A nanobody against the DUF433 domain-containing protein of Alkalilimnicola ehrlichii

An arginine in a short loop between two helices was the most distinctive residue of this site on the DUF433 domain-containing protein from Alkalilimnicola ehrlichii. Beside it lay a largely nonpolar helical surface, which the starting nanobody (VHH) approached with all three CDRs. The structures and binding effects described here came from computer models, and none was measured in an experiment.

Target sequence: MPVIDRITSDPHILDGQPHIRGTQLTVRSIIDALIKYRNCERLLAEHPELDPEDVRAAAEFAANHADSRLAC

Starting nanobody: EVQLVESGGGLVQPGGSLRLSCTASGMISSLDFMGWYRQAPGNQRELAATILFEFLGEYADSVKGRFTISRDKNTVYLQMNSLKPEDTAVYYCHLEELRLRGGNLDYWGQGTQVTVSS

This is the structural model for those sequences.
Amino acid sequence: MPVIDRITSDPHILDGQPHIRGTQLTVRSIIDALIKYRNCERLLAEHPELDPEDVRAAAEFAANHADSRLAC
Amino acid sequence: EVQLVESGGGLVQPGGSLRLSCTASGMISSLDFMGWYRQAPGNQRELAATILFEFLGEYADSVKGRFTISRDKNTVYLQMNSLKPEDTAVYYCHLEELRLRGGNLDYWGQGTQVTVSS
């Protein structure tokens, strides 16, 4: 699935932060979890609402939309 | 197969600076960490700095404020400022590929010596 089909933003949801469609999980929170766990299987176990392609979509979105202040 | 080519090590006086670089050959992934681990004689290899994408850098506490990691696609740079004798080590380029399944893959460079001595 393309990133645009999995990632959405809505001004009324999470202050317009990009998030996984149908969830309250922002791209930022997924990226923070990737940094914490360094393991996609561990991340997916902690978030049963996600499928593996949601993680890839969040990563690709973050890589292409570096306008958030995600740097440490 | 990914191969890592490092450069930039050397001998420097305390307070000096060095810049390391590392280029990954082979494939490029959007979900990998690139960075450096370092190993001083008699010690275990430890993370110095790593970066996800081109902007999400992480640092060991011992180098925060002195080292800056940056990345341009498959090349990663470590700017090392205000160097101290305790920074003396072999610095190994590292790439960790996060796979959706089957576990992570780790790749290591050959290492480059950094020596900080008065």

Numbering ran sequentially along each chain, with no antibody scheme applied. The arginine, target Arg38, initially formed salt bridges with the nanobody's Glu58 and Glu96 and lay against its Phe33 and Leu98. Each candidate was built from and compared with the best design up to that point, called the working design.

The first candidate combined L52M and G57R in CDR2 with G102L in CDR3. Leu52 had only grazed the target's Ile31 and Ile35, Gly57 had made no lasting contact, and the backbone of Gly102 had hydrogen-bonded to target Glu41. Predicted binding was weaker, and the starting design stayed. The model could not place this nanobody reliably. Replacing two glycines might have restricted the loops, but no single change could be blamed.

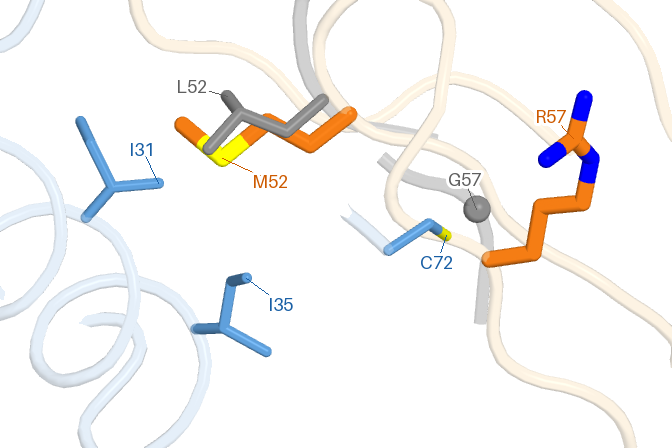
L52M and G57R near target Ile31, Ile35 and Cys72, with old side chains in gray, new ones in orange and target residues in blue. Dashes in these pictures mark polar contacts in a single prediction; a bond that most other predictions lack is treated as absent in the text.

The next candidate carried M34L, F55Y and G102A. The nanobody's Met34 had no regular contact with the target, its Phe55 rested on target Ala66, and Gly102 had its backbone bond to target Glu41. Computed binding went up, and this became the working design. Tyr55 stayed on Ala66 and added a hydrogen bond to the backbone of target Ala62, while Ala102 kept the Glu41 bond and the new leucine made no steady contact. The nanobody's Arg101 also gained packing on target Pro52 and a salt bridge to target Glu53. Tyrosine plausibly helped by adding a hydroxyl without giving up the ring, though the credit belonged to the three changes together.

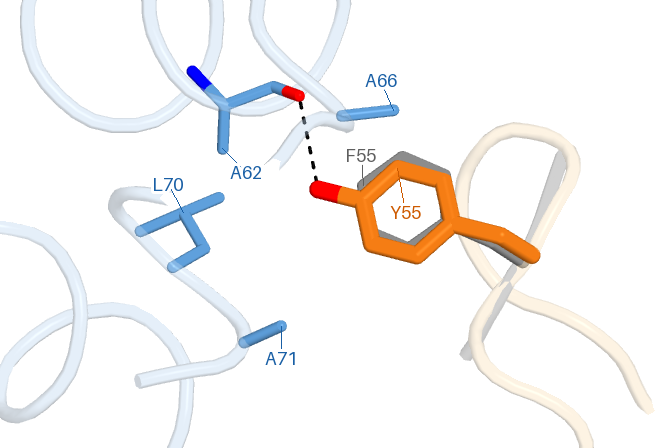
F55Y beside target Ala62, Ala66, Leu70 and Ala71.

F33Q, L98F and L100T were then made together. Phe33 in CDR1 had lain against target Ile35 and Arg38. In CDR3, Leu98 had touched target Arg38 and Cys40, and Leu100 target Pro52, Val55 and Arg56. Computed binding went down sharply, and the candidate was dropped. No dependable binding position emerged, probably because two nonpolar contacts had turned smaller and more polar while a third had grown bulkier.

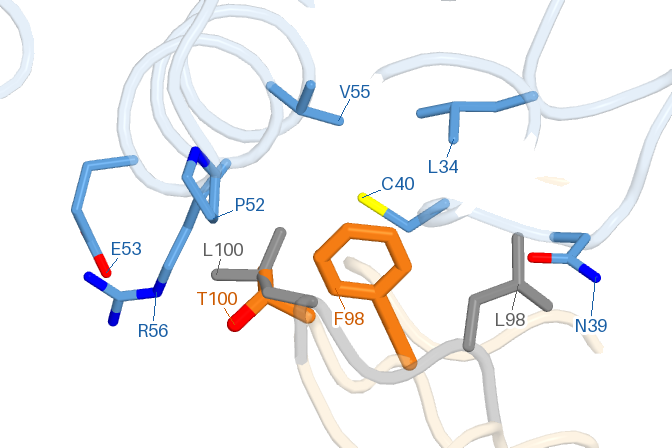
L100T and L98F among target Leu34, Asn39, Cys40, Pro52, Glu53, Val55 and Arg56.

E96M replaced the CDR3 glutamate that formed a salt bridge with target Arg38. Predicted binding was essentially unchanged, so the working design kept Glu96. Met96 packed against the arginine instead. The nanobody's Glu58 lost its own salt bridge and, with Leu56, settled on target Ile35. Nonpolar packing apparently could compensate for both charge pairs.

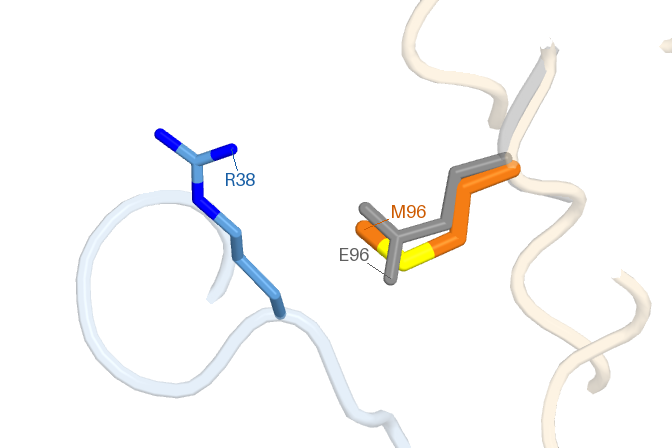
E96M next to target Arg38.

F53R put an arginine in CDR2 where Phe53 had sat among the target's Ile31, Ala59, Ala62 and Ala63. Predicted binding was much weaker, and the change was not kept. Arg53 merely brushed Ala63, and nearby Tyr55 lost its hold on target Ala62 and Ala66, shifting to Ile31. Small alanine side chains leave room for a ring on a helix surface, and this patch probably offered a charged group nothing to make up for shedding its water.

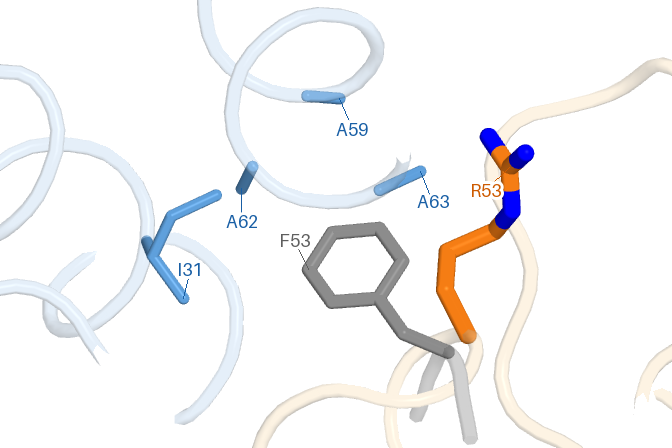
F53R facing target Ile31, Ala59, Ala62 and Ala63.

A102Y placed a large ring at a CDR3 position that had met target Glu41 through a backbone hydrogen bond. Computed binding held level, and Ala102 stayed. Tyr102 made the same bond, while Arg101 lost target Pro52 and Glu53 and Leu100 picked up target Cys40. A contact made by the backbone presumably asked little of the side chain.

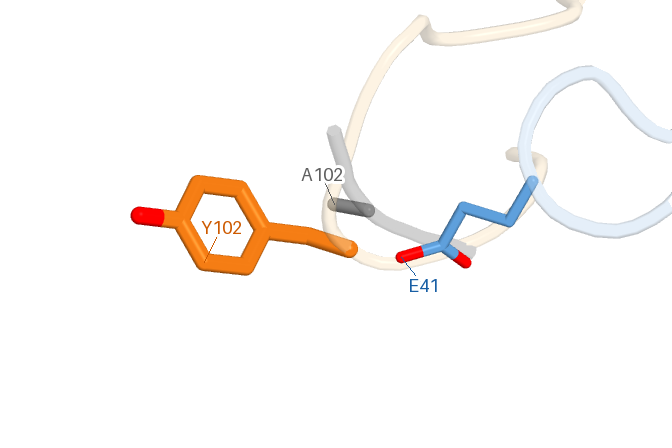
A102Y beside target Glu41.

L98E brought a negative charge to the place where Leu98 had packed on target Arg38 and Cys40. Computed binding went down steeply, and the leucine was retained. The variant had no well-defined placement on the target. Although a glutamate beside an arginine might look attractive, this position seemed to need a nonpolar surface against the cysteine and the arginine's hydrocarbon stem.

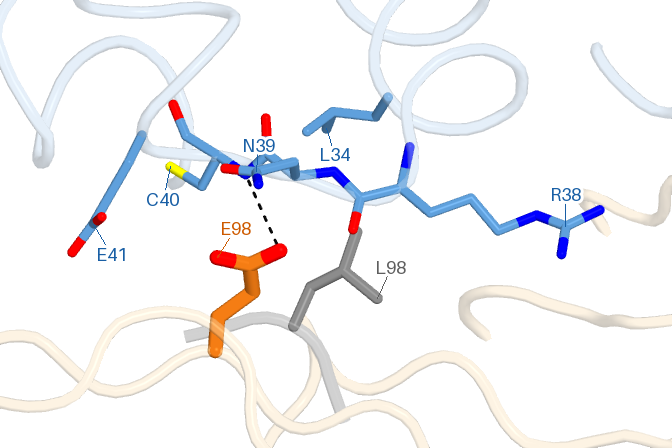
L98E near target Leu34, Arg38, Asn39, Cys40 and Glu41.

Another candidate joined L98I to two reversions, Y55F and A102G. Leu98 had rested on target Arg38 and Cys40, Tyr55 had bonded to target Ala62 and covered Ala66, and Ala102 had bonded to target Glu41. Predicted binding was far weaker, and the set was discarded. Phe55 touched target Ala66 and Ala71 without the hydrogen bond, and Arg101 lost its salt bridge to target Glu53. Ile98 and Gly102 kept their predecessors' partners. The missing hydroxyl or isoleucine's different branching could have mattered, but these modest contact differences did not fully explain so large a drop.

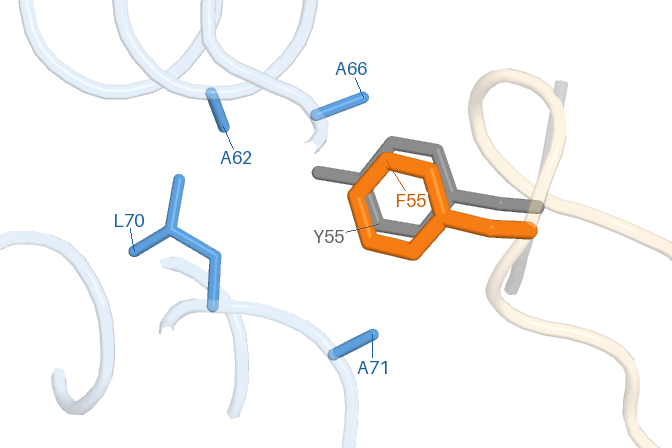
Y55F beside target Ala62, Ala66, Leu70 and Ala71.

E58Q removed the charge from the CDR2 glutamate that had formed a salt bridge with target Arg38. Predicted binding was stronger, and the change entered the working design. Gln58 packed on target Ile35. A neutral amide is easier to bury beside a nonpolar residue than a carboxylate is, which may have outweighed the lost charge pair, especially with Glu96 still paired to the arginine.

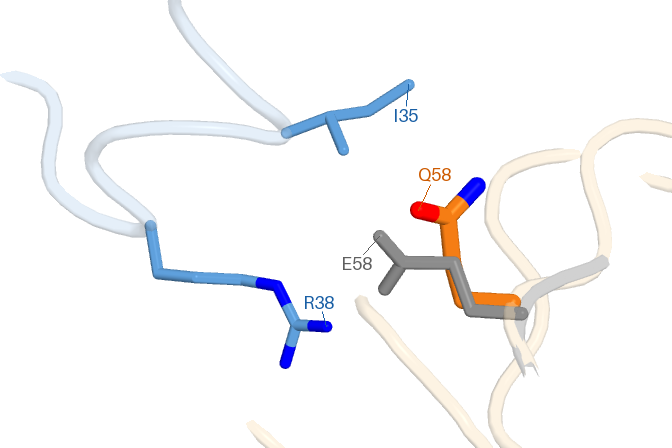
E58Q with target Ile35 and Arg38.

E97R reversed the charge of a CDR3 residue that had no sustained contact with the target. Computed binding went up, and this candidate became the working design. Arg97 did not engage the target either, but in CDR1 Ser30 now packed on target Ala59 and Glu60, and Leu31 reached Ala59. The effect therefore looked indirect, perhaps a shift in the loops or a better charge match to a mildly acidic target.

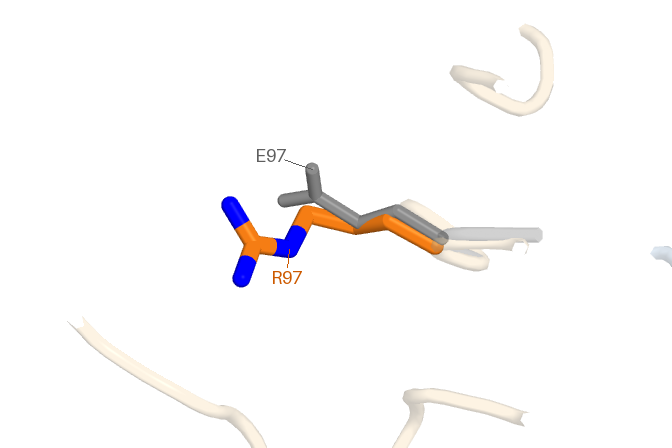
E97R, with no target residue close enough to be drawn.

F33Y, F53N and R99S followed as a set. Phe33 had covered target Ile35 and Arg38, Phe53 had occupied the patch of target Ile31, Ala59, Ala62 and Ala63, and Arg99 had just reached target Cys40. Predicted binding was a great deal weaker, and none of these changes was kept. The model found no convincing arrangement of the complex. Given F53R, a small polar asparagine on that nonpolar patch was a likely cause, though the other two changes could have contributed.

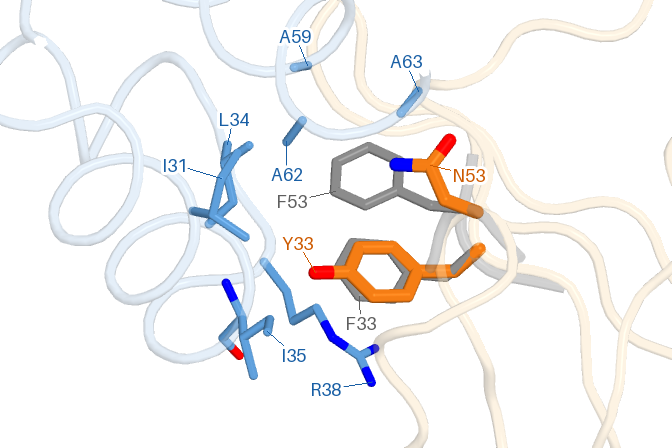
F33Y and F53N, with the variant laid onto the earlier design's pose, near target Ile31, Leu34, Ile35, Arg38, Ala59, Ala62 and Ala63.

L98W enlarged a side chain that by then touched target Arg38, Asn39 and Cys40. Computed binding went down by a wide margin, so Leu98 remained. Trp98 lay against target Leu34, Arg38 and Cys40, but in CDR1 the nanobody's Leu31 lost target Leu34 and its Phe33 lost Arg38. The indole seemed to crowd out its neighbors, suggesting that size mattered here as well as nonpolar character.

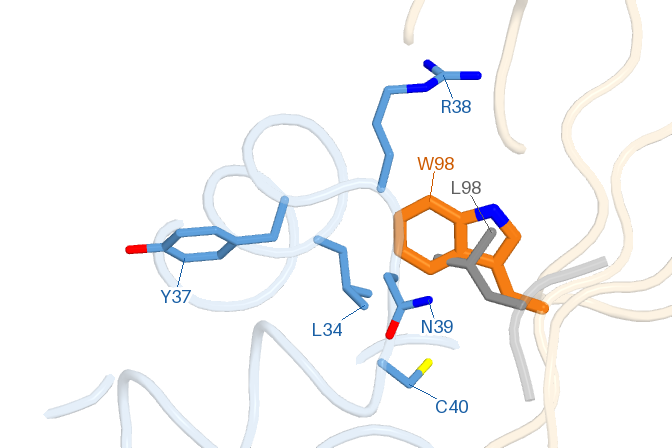
L98W among target Leu34, Tyr37, Arg38, Asn39 and Cys40.

L100Y exchanged the leucine that sat on target Pro52, Val55 and Arg56 for an aromatic residue. Predicted binding was weaker, and the working design stood. Tyr100 kept Pro52 and reached target Leu44 but left Val55 and Arg56, and the salt bridge from Arg101 to target Glu53 disappeared. The long, flat side chain probably could not settle where the compact leucine had.

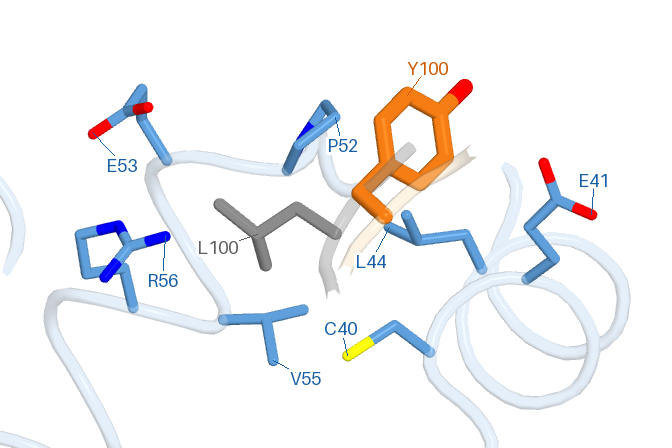
L100Y amid target Cys40, Glu41, Leu44, Pro52, Glu53, Val55 and Arg56.

G57P stiffened CDR2 at a glycine with no stable target contact. Computed binding stayed about where it was, and the glycine was kept. Pro57 also stayed clear of the target, although neighboring Leu56 gained packing on target Ile35. The loop apparently did not depend on glycine's flexibility here.

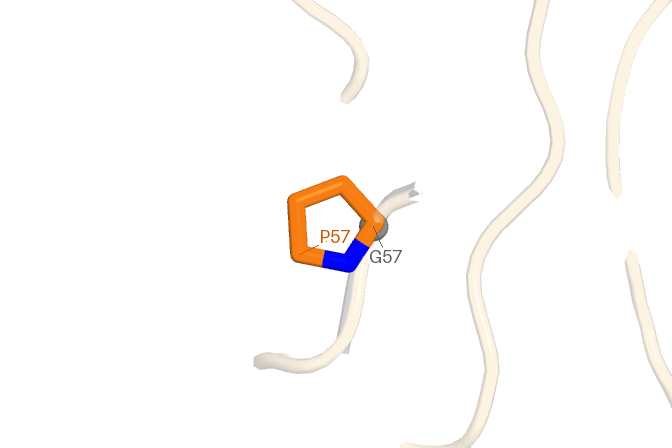
G57P, with no target residue near enough to be shown.

Y55P, Q58R and N104P made up the next candidate. Tyr55 had held target Ala62 and Ala66, and Gln58, packed on target Ile35, by then also hydrogen-bonded to Arg38. Asn104 in CDR3 had bonded to that arginine's backbone. Computed binding went down, and the set was rejected. Pro55 touched only target Ala71, Arg58 skimmed Ile35, and Pro104 skimmed Arg38 and Asn39. All three hydrogen bonds were gone and a positive charge had arrived near Arg38, any of which might have contributed.

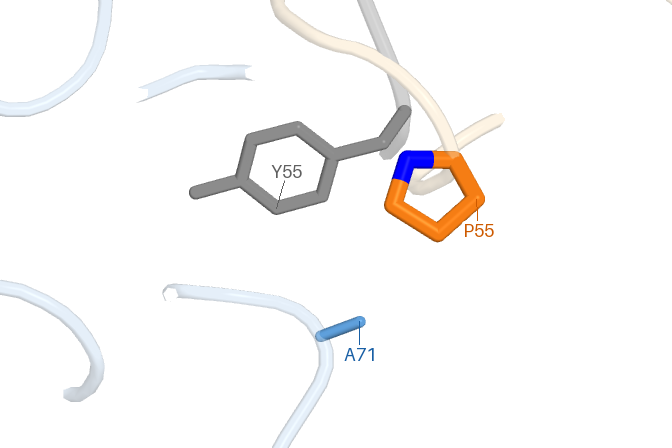
Y55P near target Ala71, with the old binder laid onto the new pose.

A102L enlarged an alanine that in this working design only lightly touched target Glu41. Predicted binding was about the same, and the change was not adopted. Leu102 made equally little contact, while Tyr55 gained a hydrogen bond to the backbone of target His65 and packing on target Asp67. This tolerance suggested that the leucine at 102 had not been the main problem in the first candidate.

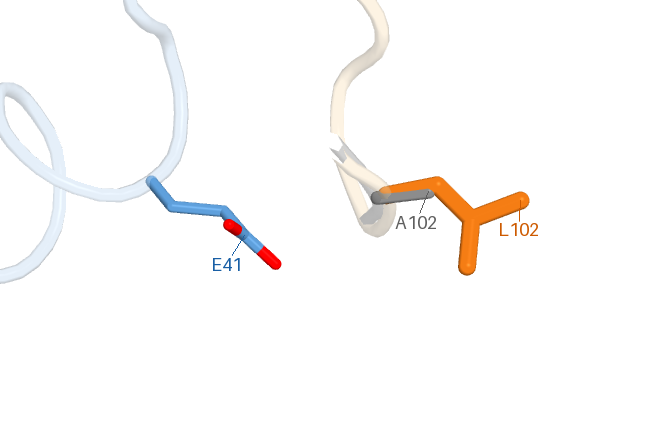
A102L next to target Glu41.

E54A trimmed a CDR2 glutamate that had no persistent partner on the target. Computed binding showed no real change, and Glu54 stayed. Ala54 likewise made no steady contact, so this side chain probably pointed away from the interface. Removing a negative charge was evidently not enough in itself to help.

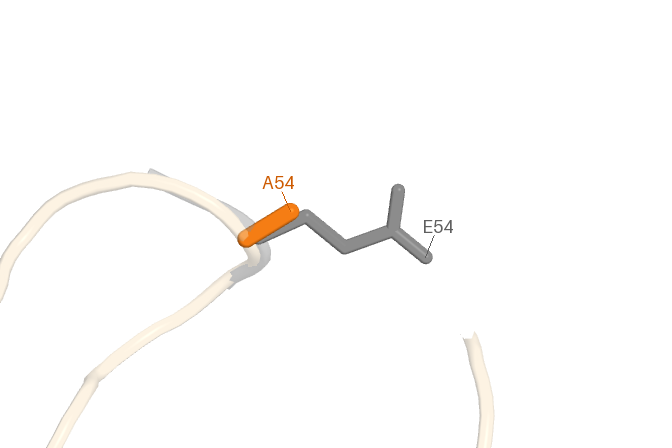
E54A, with no target residue within drawing range.

L31P, T50V and L100F altered all three CDRs. The nanobody's Leu31 had packed on target Leu34, Cys40 and Ala59, Thr50 had grazed target Arg38, and Leu100 had sat on target Pro52, Val55 and Arg56. Predicted binding was much weaker, and the working design was left alone. Pro31 kept only Ala59, Val50 packed on Arg38, and Phe100 traded Pro52 for Cys40. Ser30 also lost its contacts, and Gln58 its hydrogen bond. Both the weakened CDR1 contact and another ring at position 100 were plausible causes.

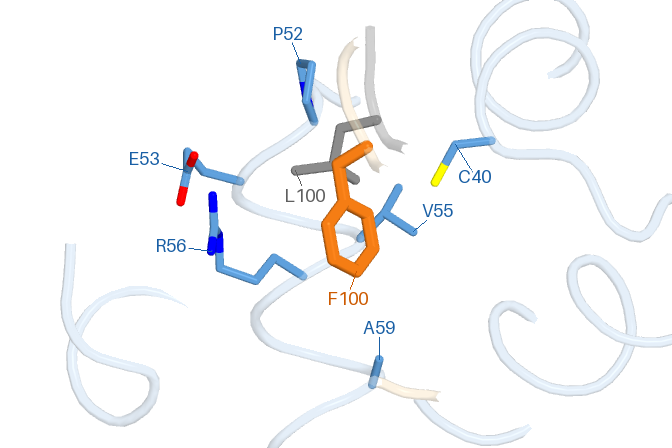
L100F among target Cys40, Pro52, Glu53, Val55, Arg56 and Ala59.

A102G, on its own, restored glycine where Ala102 had been in marginal contact with target Glu41. Computed binding was practically unchanged, and the alanine remained. Gly102 regained the backbone bond to Glu41, while Leu98 lost target Asn39 and Arg101 lost its salt bridge to target Glu53. This hinted that the earlier drop with Y55F, L98I and A102G had come from the other two changes.

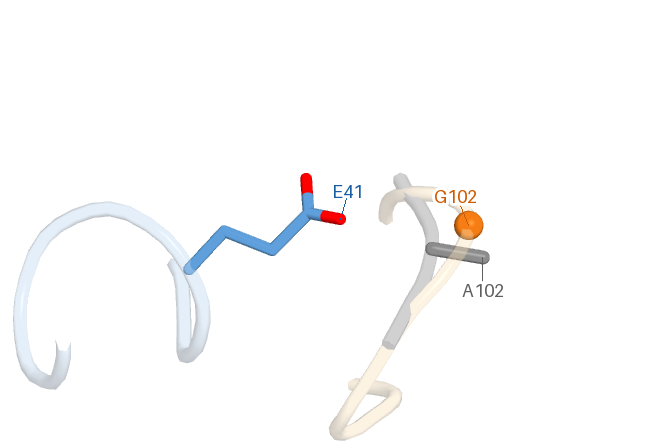
A102G beside target Glu41.

The best design overall carried M34L, F55Y, E58Q, E97R and G102A. Its predicted binding was far stronger than that of the starting nanobody, and its interface was modelled with confidence.

Final nanobody: EVQLVESGGGLVQPGGSLRLSCTASGMISSLDFLGWYRQAPGNQRELAATILFEYLGQYADSVKGRFTISRDKNTVYLQMNSLKPEDTAVYYCHLERLRLRAGNLDYWGQGTQVTVSS

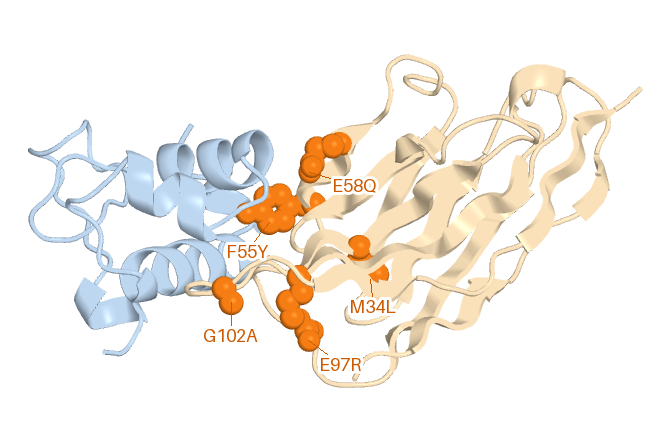
The whole final complex, with the target in pale blue, the nanobody in pale orange and side chains that differ from the start as orange spheres.

The predictions favored a binder with well-fitted nonpolar side chains at the core of the site. These were a phenylalanine at nanobody position 53 for the target's Ile31 and alanine patch, a leucine at 98 against target Arg38, Asn39 and Cys40, and a leucine at 100 on target Pro52, Val55 and Arg56. The nanobody's Leu31 and Phe33 completed this surface, though they were only changed in combinations.

Around that core, the models favored neutral glutamine over glutamate at 58, between target Ile35 and Arg38, and arginine over glutamate at 97, despite its lack of direct contact. Tyrosine at 55 and asparagine at 104, both bonding to the target's backbone, also appeared useful, although neither was tested alone. The salt bridge from position 96 was replaceable, and positions 54, 57 and 102 accepted the single changes tried. The things to avoid, by these predictions, were a charge at 53 or 98 and a bulky ring at 98 or 100.